# A 67-residue minibinder against the single-stranded DNA-binding protein of Allomuricauda

The most distinctive feature of this site is a tryptophan on one of the target's strands. The target is the single-stranded DNA-binding protein from Allomuricauda, a member of a family that coats and protects exposed DNA strands.

Target sequence: MSNFRNHVQLIGNIGDEPKVTDLESGKKVCRFPLATNEYYKNAKGQKVQDTDWHNIVAWGKTAEIIEKYTHKGSEIGIIGKLKTRTYEGHDGNQRYVTEIVADEVLLLGNKTNGNQKVQSNSDKPKENGPKADENTAKTGTKDDDANTAKDSKTNG

Starting binder sequence: GPGESDAEINRKFMERYRAVNRQYDSMKEYAKKQGDYSAKAKKQIYNYAVDRRNEVMEDYRRRKARQ

Structure prediction before any mutation:
């Protein structure tokens, strides 16, 4: 009942890098603009792209997930609700702002940049001995790959 | 006449939005260096940045409405 009364679902692209802010009492919040694009034909029959920017606000664990797994440009889906509030602008005039509070996030599209931020091997260019592949860790099938002995060095 | 294209309006929006984010980061760092990043100051800086981003969004909507 309540979600039907106030329910927003959007799919779009993040416009700037989402970052979590830790507020007092440990609350976490992430704010970012989300672009949605719609395509239609104008009166002259031309295909037009119509972009709308939305204020997205995420709290708590949702905020952390967005910061961790998304970046500027990422395509995401969100489910949340509209919240409209007033504030006083610099000129003293009252203004309205409508924000979308995201309750759920869907990571769409596989962005390789998400993996790249873990490329802490940005270390200089040196390859660090490639070993860490414990893929064999469990292969205790005990085959006698004992033949590993055939290094080419039979001769040298 | 030569109105702003959708691409130009979007680019200006993002430039201004990102500028607010840089200002927000700068205000936080300055307050931290001065030893003035109390819970009250943190909330004031955060709310100021929220307000500025909303102004950028409102300006974007006005520009788009003039297309």
């Amino acid at each position: 009942m309540s979600n039907f009364r106030n329910h927003v679902q959007l799919i779009g692209n993040i416009g700037d890098e989402p970052k979590v802010t830790d507020l007092e009492s440990g609350k976490k919040v992430c704010r970012f603009p989300l672009a949605t694009n719609e395509y239609y034909k104008n009166a002259k029959g031309q295909k037009v792209q119509d972009t709308d920017w939305h204020n997205i606000v995420a709290w708590g664990k949702t905020a952390e997930i967005i910061e961790k797994y998304t970046h500027k440009g990422s395509e995401i889906g969100i489910i949340g609700k509209l919240k409209t509030r007033t504030y006083e602008g610099h000129d003293g005039n009252q203004r309205y702002v409508t924000e979308i509070v995201a309750d759920e996030v869907l990571l769409l599209g596989n962005k390789t940049n998400g993996n790249q931020k873990v490329q802490s091997n940005s270390d200089k260019p040196k390859e660090n001995g490639p070993k860490a592949d414990e893929n064999t860790a469990k292969t205790g099938t005990k085959d006698d790959d004992a033949n590993t002995a055939k290094d080419s060095k039979t001769n040298g | 006449g030569p109105g702003e294209s959708d691409a130009e309006i979007n680019r200006k929006f993002m430039e201004r939005y990102r500028a607010v984010n840089r200002q927000y980061d700068s205000m936080k760092e300055y307050a931290k260096k001065q030893g003035d990043y109390s819970a009250k100051a943190k909330k004031q800086i955060y709310n100021y940045a929220v307000d500025r981003r909303n102004e950028v969004m409102e300006d974007y909507r006005r520009r788009k409405a003039r297309q």

That tryptophan is the target's W53. In the starting design, F13 and M14 on the binder's helix 1 and M57 and Y60 on its helix 2 packed against it, and N10 hydrogen-bonded to it. Charged residues surround it: acidic D16, E24 and D50, and basic K19, R31 and R95. The binder answered several of these with opposite charges. Structures and effects alike were computed from modelled interfaces; nothing was measured by experiment. Each design below was compared with the best design so far, which changed only when a new one ranked above it.

1. N21F ranked far lower, so the starting design stayed the best. Position 21 is on helix 1, where N21 hydrogen-bonded to the target's D16. With phenylalanine there, the model reached no placement it could trust, so the new contacts are unknown. A likely reason is that phenylalanine's side chain is nonpolar and cannot replace a hydrogen bond to an acid.

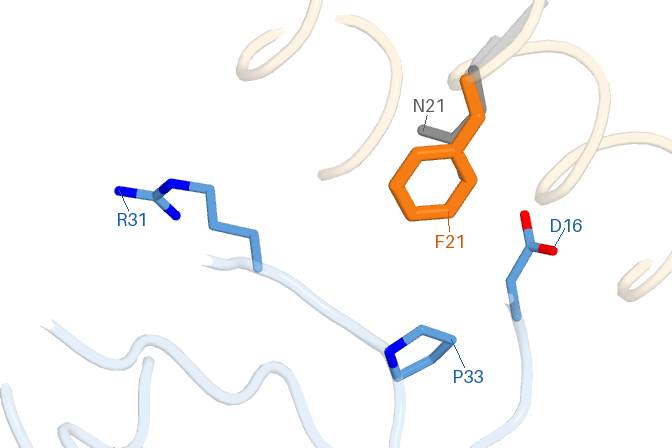
Close-up of N21F laid onto the earlier design's pose, with the old side chain gray, the new one orange and the target's D16, R31 and P33 blue. Here and below, any dashes link polar atoms that lie close in one sampled model; some don't hold up in repeat predictions, and the text doesn't count them.

2. The replacement Y24L was computed to be unfavorable, and the best design so far was kept. Y24, also on helix 1, had hydrogen-bonded to the target's T21. Leucine held no lasting contact, the binder shifted, and K42 on helix 2 lost its hydrogen bond to the backbone of D22. Leucine has neither the ring nor the hydroxyl of tyrosine, which probably left T21 without a partner.

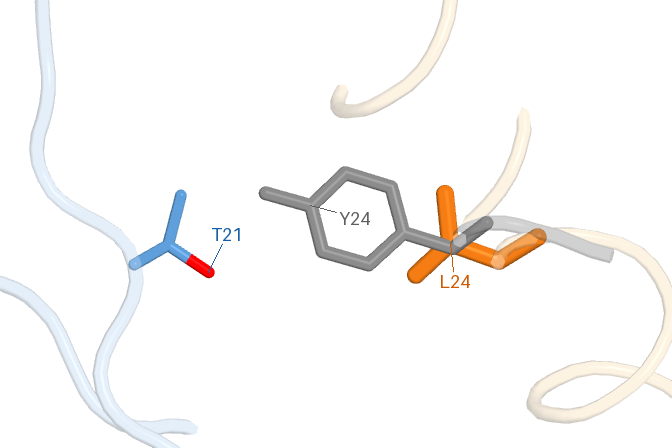
Close-up of Y24L beside the target's T21.

3. N21H + D25W + E58D ranked lower and was not carried forward. On helix 1, H21 lost the bond to D16, and W25 lost the salt bridge that D25 had made with the target's K19. On helix 2, D58 only grazed Y87 and E88, where E58 had held nothing steadily. The binder also settled in a different pose. Giving up a negative charge opposite K19 plausibly hurt, but the three replacements cannot be separated.

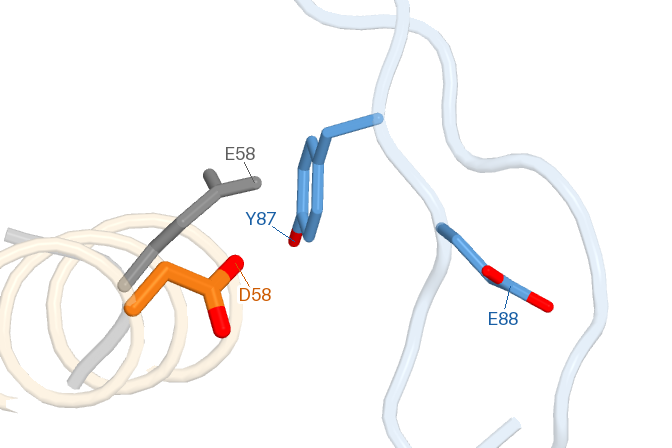
Close-up of E58D near the target's Y87 and E88, with the old binder laid onto the new pose.

4. Y46E ranked higher and became the best design so far. On helix 2, Y46 had packed against the target's T21, L23, V29 and R31 and hydrogen-bonded to R31. E46 kept only T21, through packing and a hydrogen bond. The binder shifted, however: N21 and Y24 now packed on K19, and N54 hydrogen-bonded to the backbone of Y96. The predicted gain may therefore come from contacts elsewhere, since position 46 itself touched less than before.

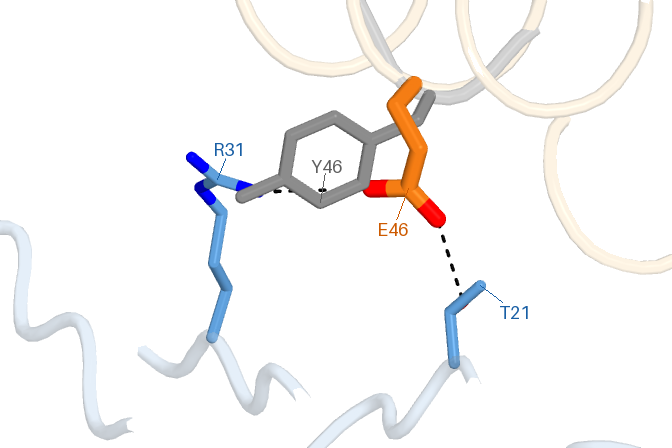
Close-up of Y46E near the target's T21 and R31, with the old binder laid onto the new pose.

5. With E29D + K33R + D51E, the modelled interface deteriorated sharply, and the Y46E design remained the best. Positions 29 and 33 held no steady contact before or after. On helix 2, E51 kept nearly everything D51 had, including the salt bridge with R95 and bonds to H90, but lost its hydrogen bond to Y87. Elsewhere, N21 and Y24 came off K19, and K42 lost the backbone of D22. The longer acid may have displaced the helix, though the local contacts do not explain so large a loss.

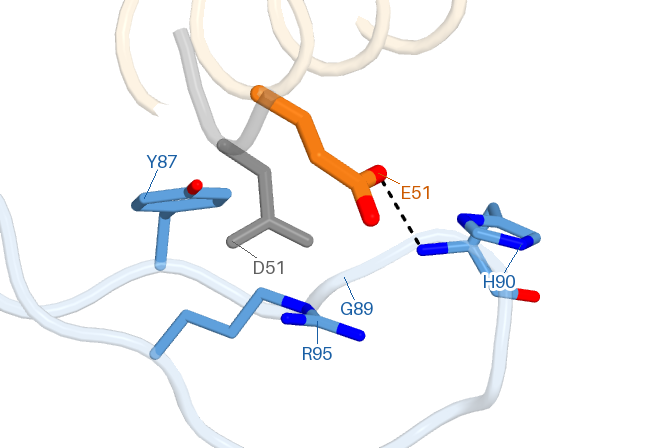
Close-up of D51E among the target's Y87, G89, H90 and R95.

6. A large predicted loss followed F13M + Y17D + Y60F, which was set aside. In the best design so far, F13 packed on P33 and W53 of the target, Y17 packed on P33, and Y60 packed on W53 and hydrogen-bonded to the backbone of T51. All three new side chains lost their steady contacts, and the pose changed. A charged aspartate is a poor match for a proline surface, but the loss belongs to the group.

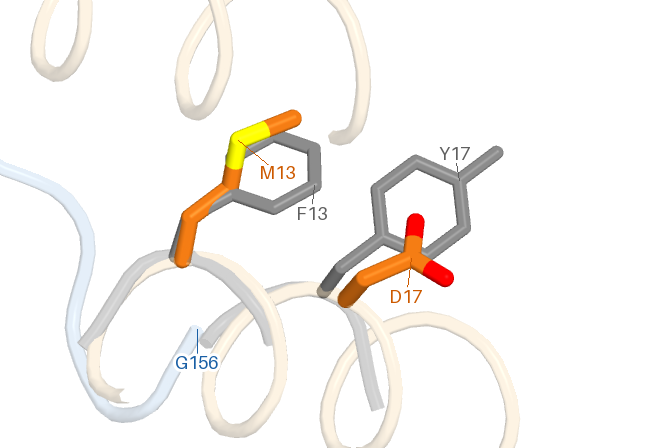
Close-up of F13M and Y17D with the target's G156, the old binder laid onto the new pose.

7. Y24F + D25I + E29D ranked far lower, leaving the best design so far in place. Y24 had packed on K19 and hydrogen-bonded to T21, while D25 formed a salt bridge with K19; E29 had no steady partner. No trustworthy placement emerged for the new version. Phenylalanine lacks tyrosine's hydroxyl and isoleucine lacks aspartate's charge, so both polar links were probably at risk.

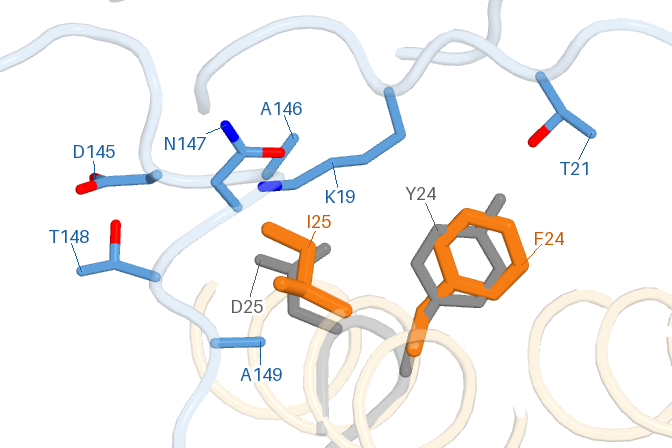
Close-up of Y24F and D25I laid onto the earlier design's pose, near the target's K19 and T21.

8. M14L + S26A + K28R was computed to be favorable, and all three replacements were carried into a new best design so far. On helix 1, M14 had packed on the target's W53; L14 packed on both W53 and G15. K28 had only brushed V20 and T21, whereas R28 hydrogen-bonded to the backbone of V20. Position 26 touched nothing steadily either way. The new contacts at 14 and 28 may account for the gain, but no replacement was tested alone.

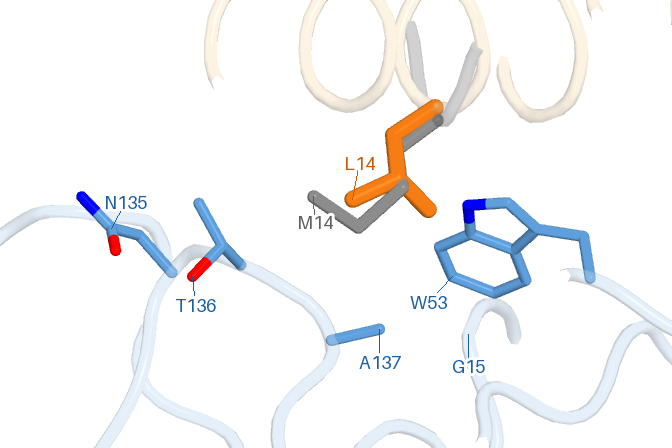
Close-up of M14L near the target's G15 and W53.

9. R18M, made alone, brought a large predicted loss and was dropped. On helix 1, R18 hydrogen-bonded to the backbone of G15 and packed on the acid D16, although it also sat near K72, a like charge. M18 kept only the packing on D16. N10 lost its bond to T51, and N21 and Y24 left K19, while E46 gained a salt bridge with R31. An uncharged side chain beside D16 is a plausible weakness.

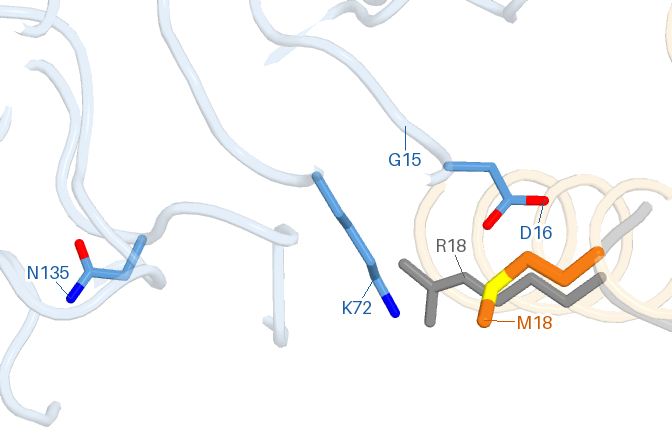
Close-up of R18M near the target's G15, D16 and K72.

10. Y17K + N21Q + K64E ranked far lower, and the best design so far stood. Y17 had packed on P33, N21 had hydrogen-bonded to D16 and packed on K19, and K64 on helix 2 had paired with D50 and bonded to the backbone of T51. The model found no dependable placement for the new side chains. K64E would set a negative charge against the negative D50, a likely contributor among three.

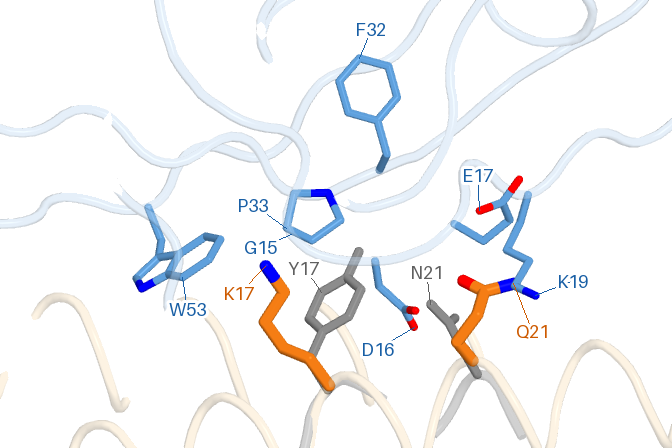
Close-up of Y17K and N21Q laid onto the earlier design's pose, near the target's D16, K19 and P33.

11. For N10S + A39Y + Y60F, the modelled interface was again much worse, and nothing was kept. N10 had hydrogen-bonded to T51 and W53, A39 had packed on E24, and Y60 had packed on W53 and bonded to the backbone of T51. The new version had no reliable pose. Phenylalanine at 60 keeps a ring but cannot make the side-chain hydrogen bond, one possible cause.

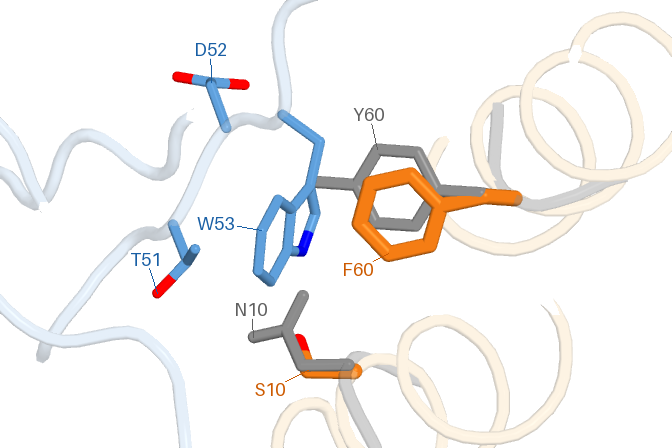
Close-up of N10S and Y60F laid onto the earlier design's pose, near the target's T51, D52 and W53.

12. D6E + Y17L + E55R was computed to be strongly unfavorable, so it was not adopted. E6 stayed near D50, a like charge, but gained a hydrogen bond to the backbone of T51. L17 still packed on P33. On helix 2, E55 had hydrogen-bonded to H90; R55 instead sat near R95. That meeting of two positive charges is the clearest suspect, although N10 also lost T51, and salt bridges from E46 to R31 and K64 to D52 did not rescue the ranking.

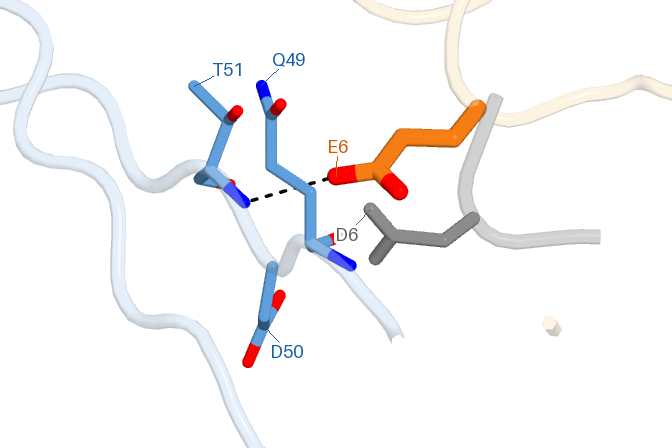
Close-up of D6E near the target's Q49, D50 and T51.

13. L14M + R18K + K42H ranked far lower and was rejected. M14 held the same G15 and W53 contacts as L14. K18 kept its charge but lost the bond to the backbone of G15 and only skimmed D16. H42 gave up the backbone of D22 and packed on L23 and E24. Y24 lost both K19 and T21. The lost hydrogen bonds fit the result better than the change at 14, which cost no listed contact.

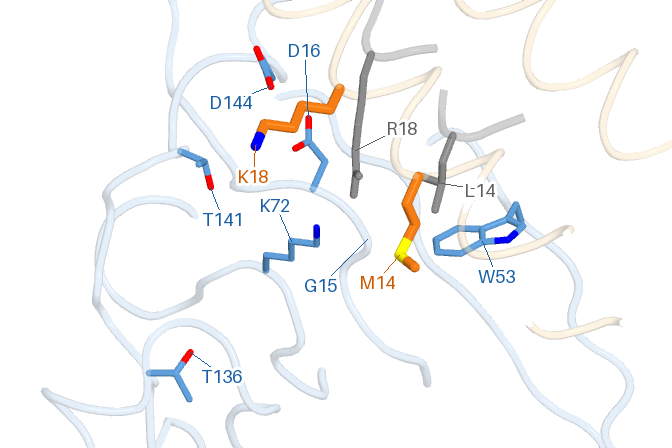
Close-up of L14M and R18K near the target's G15, D16, W53 and K72.

14. L14M + N21H + Y60I gave another large predicted loss, and the best design so far was retained. It had L14 on G15 and W53, N21 bonded to D16, and Y60 on W53 with a bond to the backbone of T51. The replacements left no pose worth interpreting. Isoleucine at 60 has neither ring nor hydroxyl, so it probably suits this spot poorly.

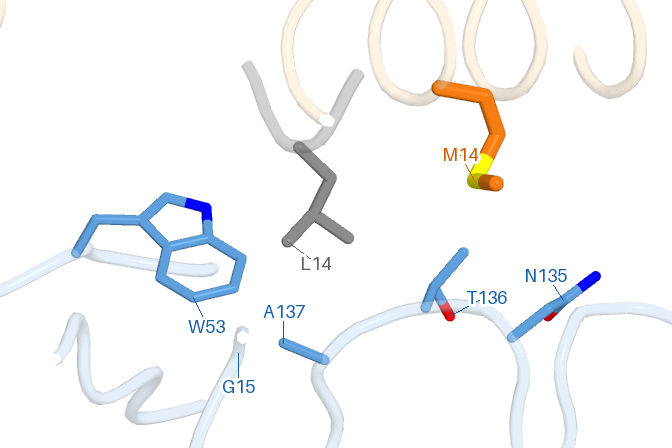
Close-up of L14M laid onto the earlier design's pose, near the target's G15 and W53.

15. N10S alone left the ranking essentially level, and the best design so far was kept. N10 had hydrogen-bonded to T51 and W53 and packed on T51. The smaller S10 kept only the bond to W53, while M57 gained packing on H54. A small polar side chain seems sufficient here, which makes N10S an unlikely sole cause of the earlier failure alongside A39Y and Y60F.

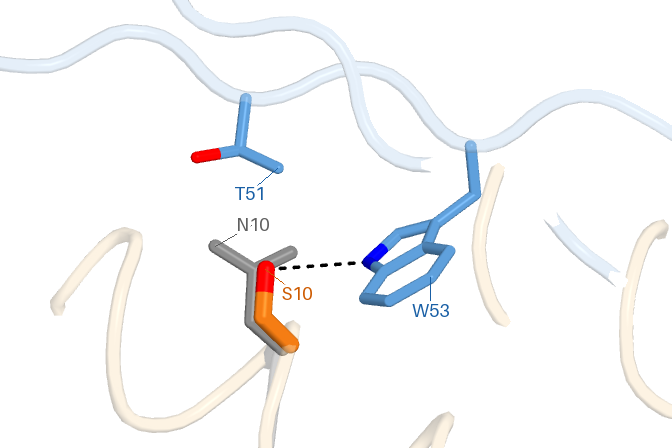
Close-up of N10S near the target's T51 and W53.

16. K12R + R18M + A39Y was predicted to be neither better nor worse, and it was not carried forward. Position 12 had no steady contact. M18 again packed on D16 without the bond to G15, and Y39 touched E24 only lightly. D25 gained packing on K19, and E46 gained a salt bridge with R31. R18M had ranked far lower alone; the contacts do not settle whether its companions compensated.

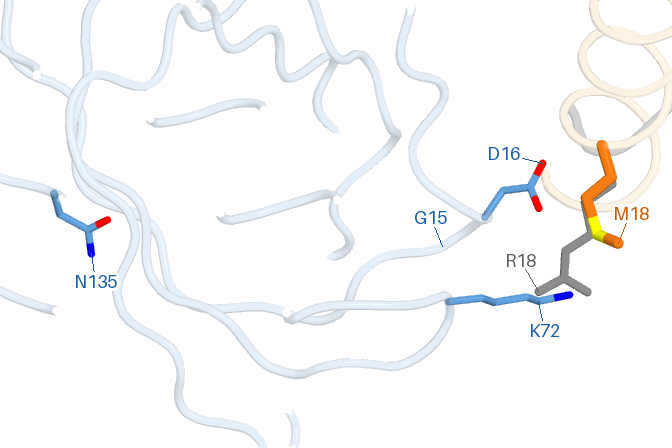
Close-up of R18M near the target's G15, D16 and K72.

17. N21G + Y24G + N54Q ranked far lower, so the best design so far held its place. G21 and G24 lost every steady contact with D16, K19 and T21. On helix 2, Q54 still packed on V97 but lost its hydrogen bonds to Y87 and the backbone of Y96. Y17 gained F32 and N55. Glycine has no side chain to reach the target, which probably explains much of the loss.

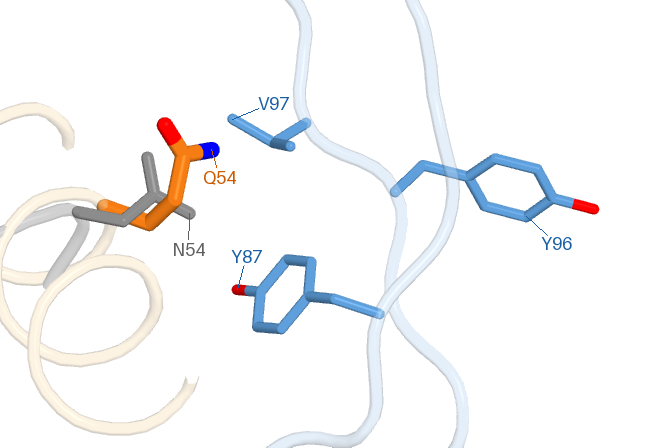
Close-up of N54Q near the target's Y87, Y96 and V97.

18. D6K + Y17W + R53W ranked about even with the best design so far, which was left unchanged. K6 formed a salt bridge with D50, where D6 had been a like charge. W17 packed on F32 as well as P33, and the binder's W53 packed on the target's K19 and R31. Against this, N10 lost its bond to T51 and E46 its packing on T21. These exchanges may have cancelled out.

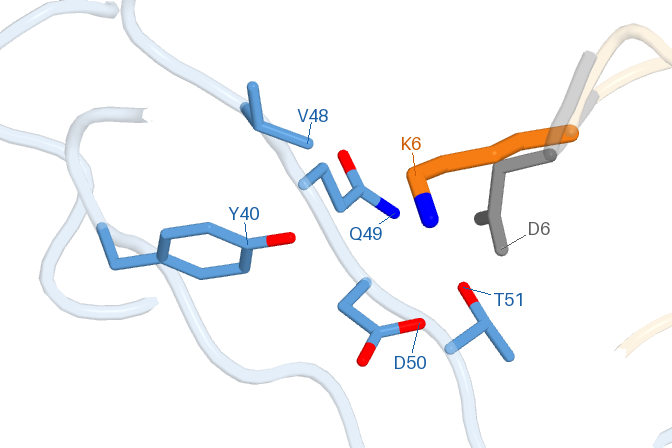
Close-up of D6K near the target's V48, D50 and T51.

The overall best was the design carrying Y46E + M14L + S26A + K28R, which ranked far higher than the starting design.

Final binder sequence: GPGESDAEINRKFLERYRAVNRQYDAMREYAKKQGDYSAKAKKQIENYAVDRRNEVMEDYRRRKARQ

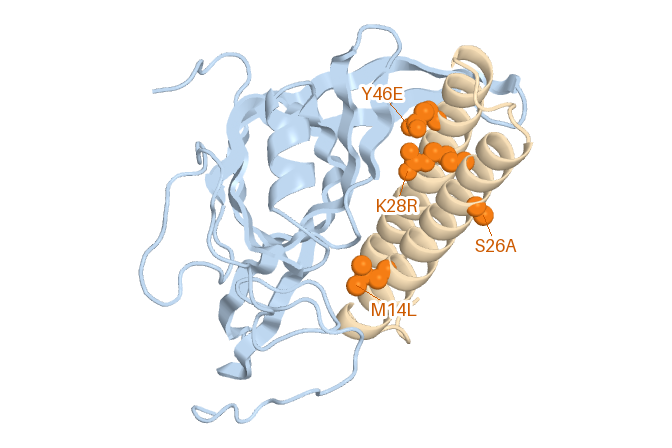
The whole final complex, with the target pale blue, the binder pale orange and the side chains that differ from the start shown as orange spheres.

The predictions favor a binder that surrounds the target's W53 with nonpolar and aromatic side chains: F13, L14, M57 and Y60. Every change at 60 came with a large loss, though always in company. Position 17, against P33, accepted tryptophan in one level-ranking group, while groups with aspartate, lysine or leucine there fell far behind.

Around that core, the site appears to want polar side chains matched to their partners. Asparagine at 21 serves D16, and no alternative there ranked well; phenylalanine failed alone. Tyrosine at 24 serves T21 and K19, and leucine alone ranked lower. Glutamate at 46 was favored over tyrosine. D25 opposite K19, K64 opposite D50, and the hydrogen bonds of K42, D51 and N54 look worth keeping, although they were disturbed only within groups. Arginine at 18 is the safer choice, with doubt, because methionine ranked far lower once and level once. Position 10 tolerated serine.

The predictions advise against nonpolar replacements at 21, glycine at 21 and 24, and like charges set face to face, such as glutamate at 64 near D50 or arginine at 55 near R95.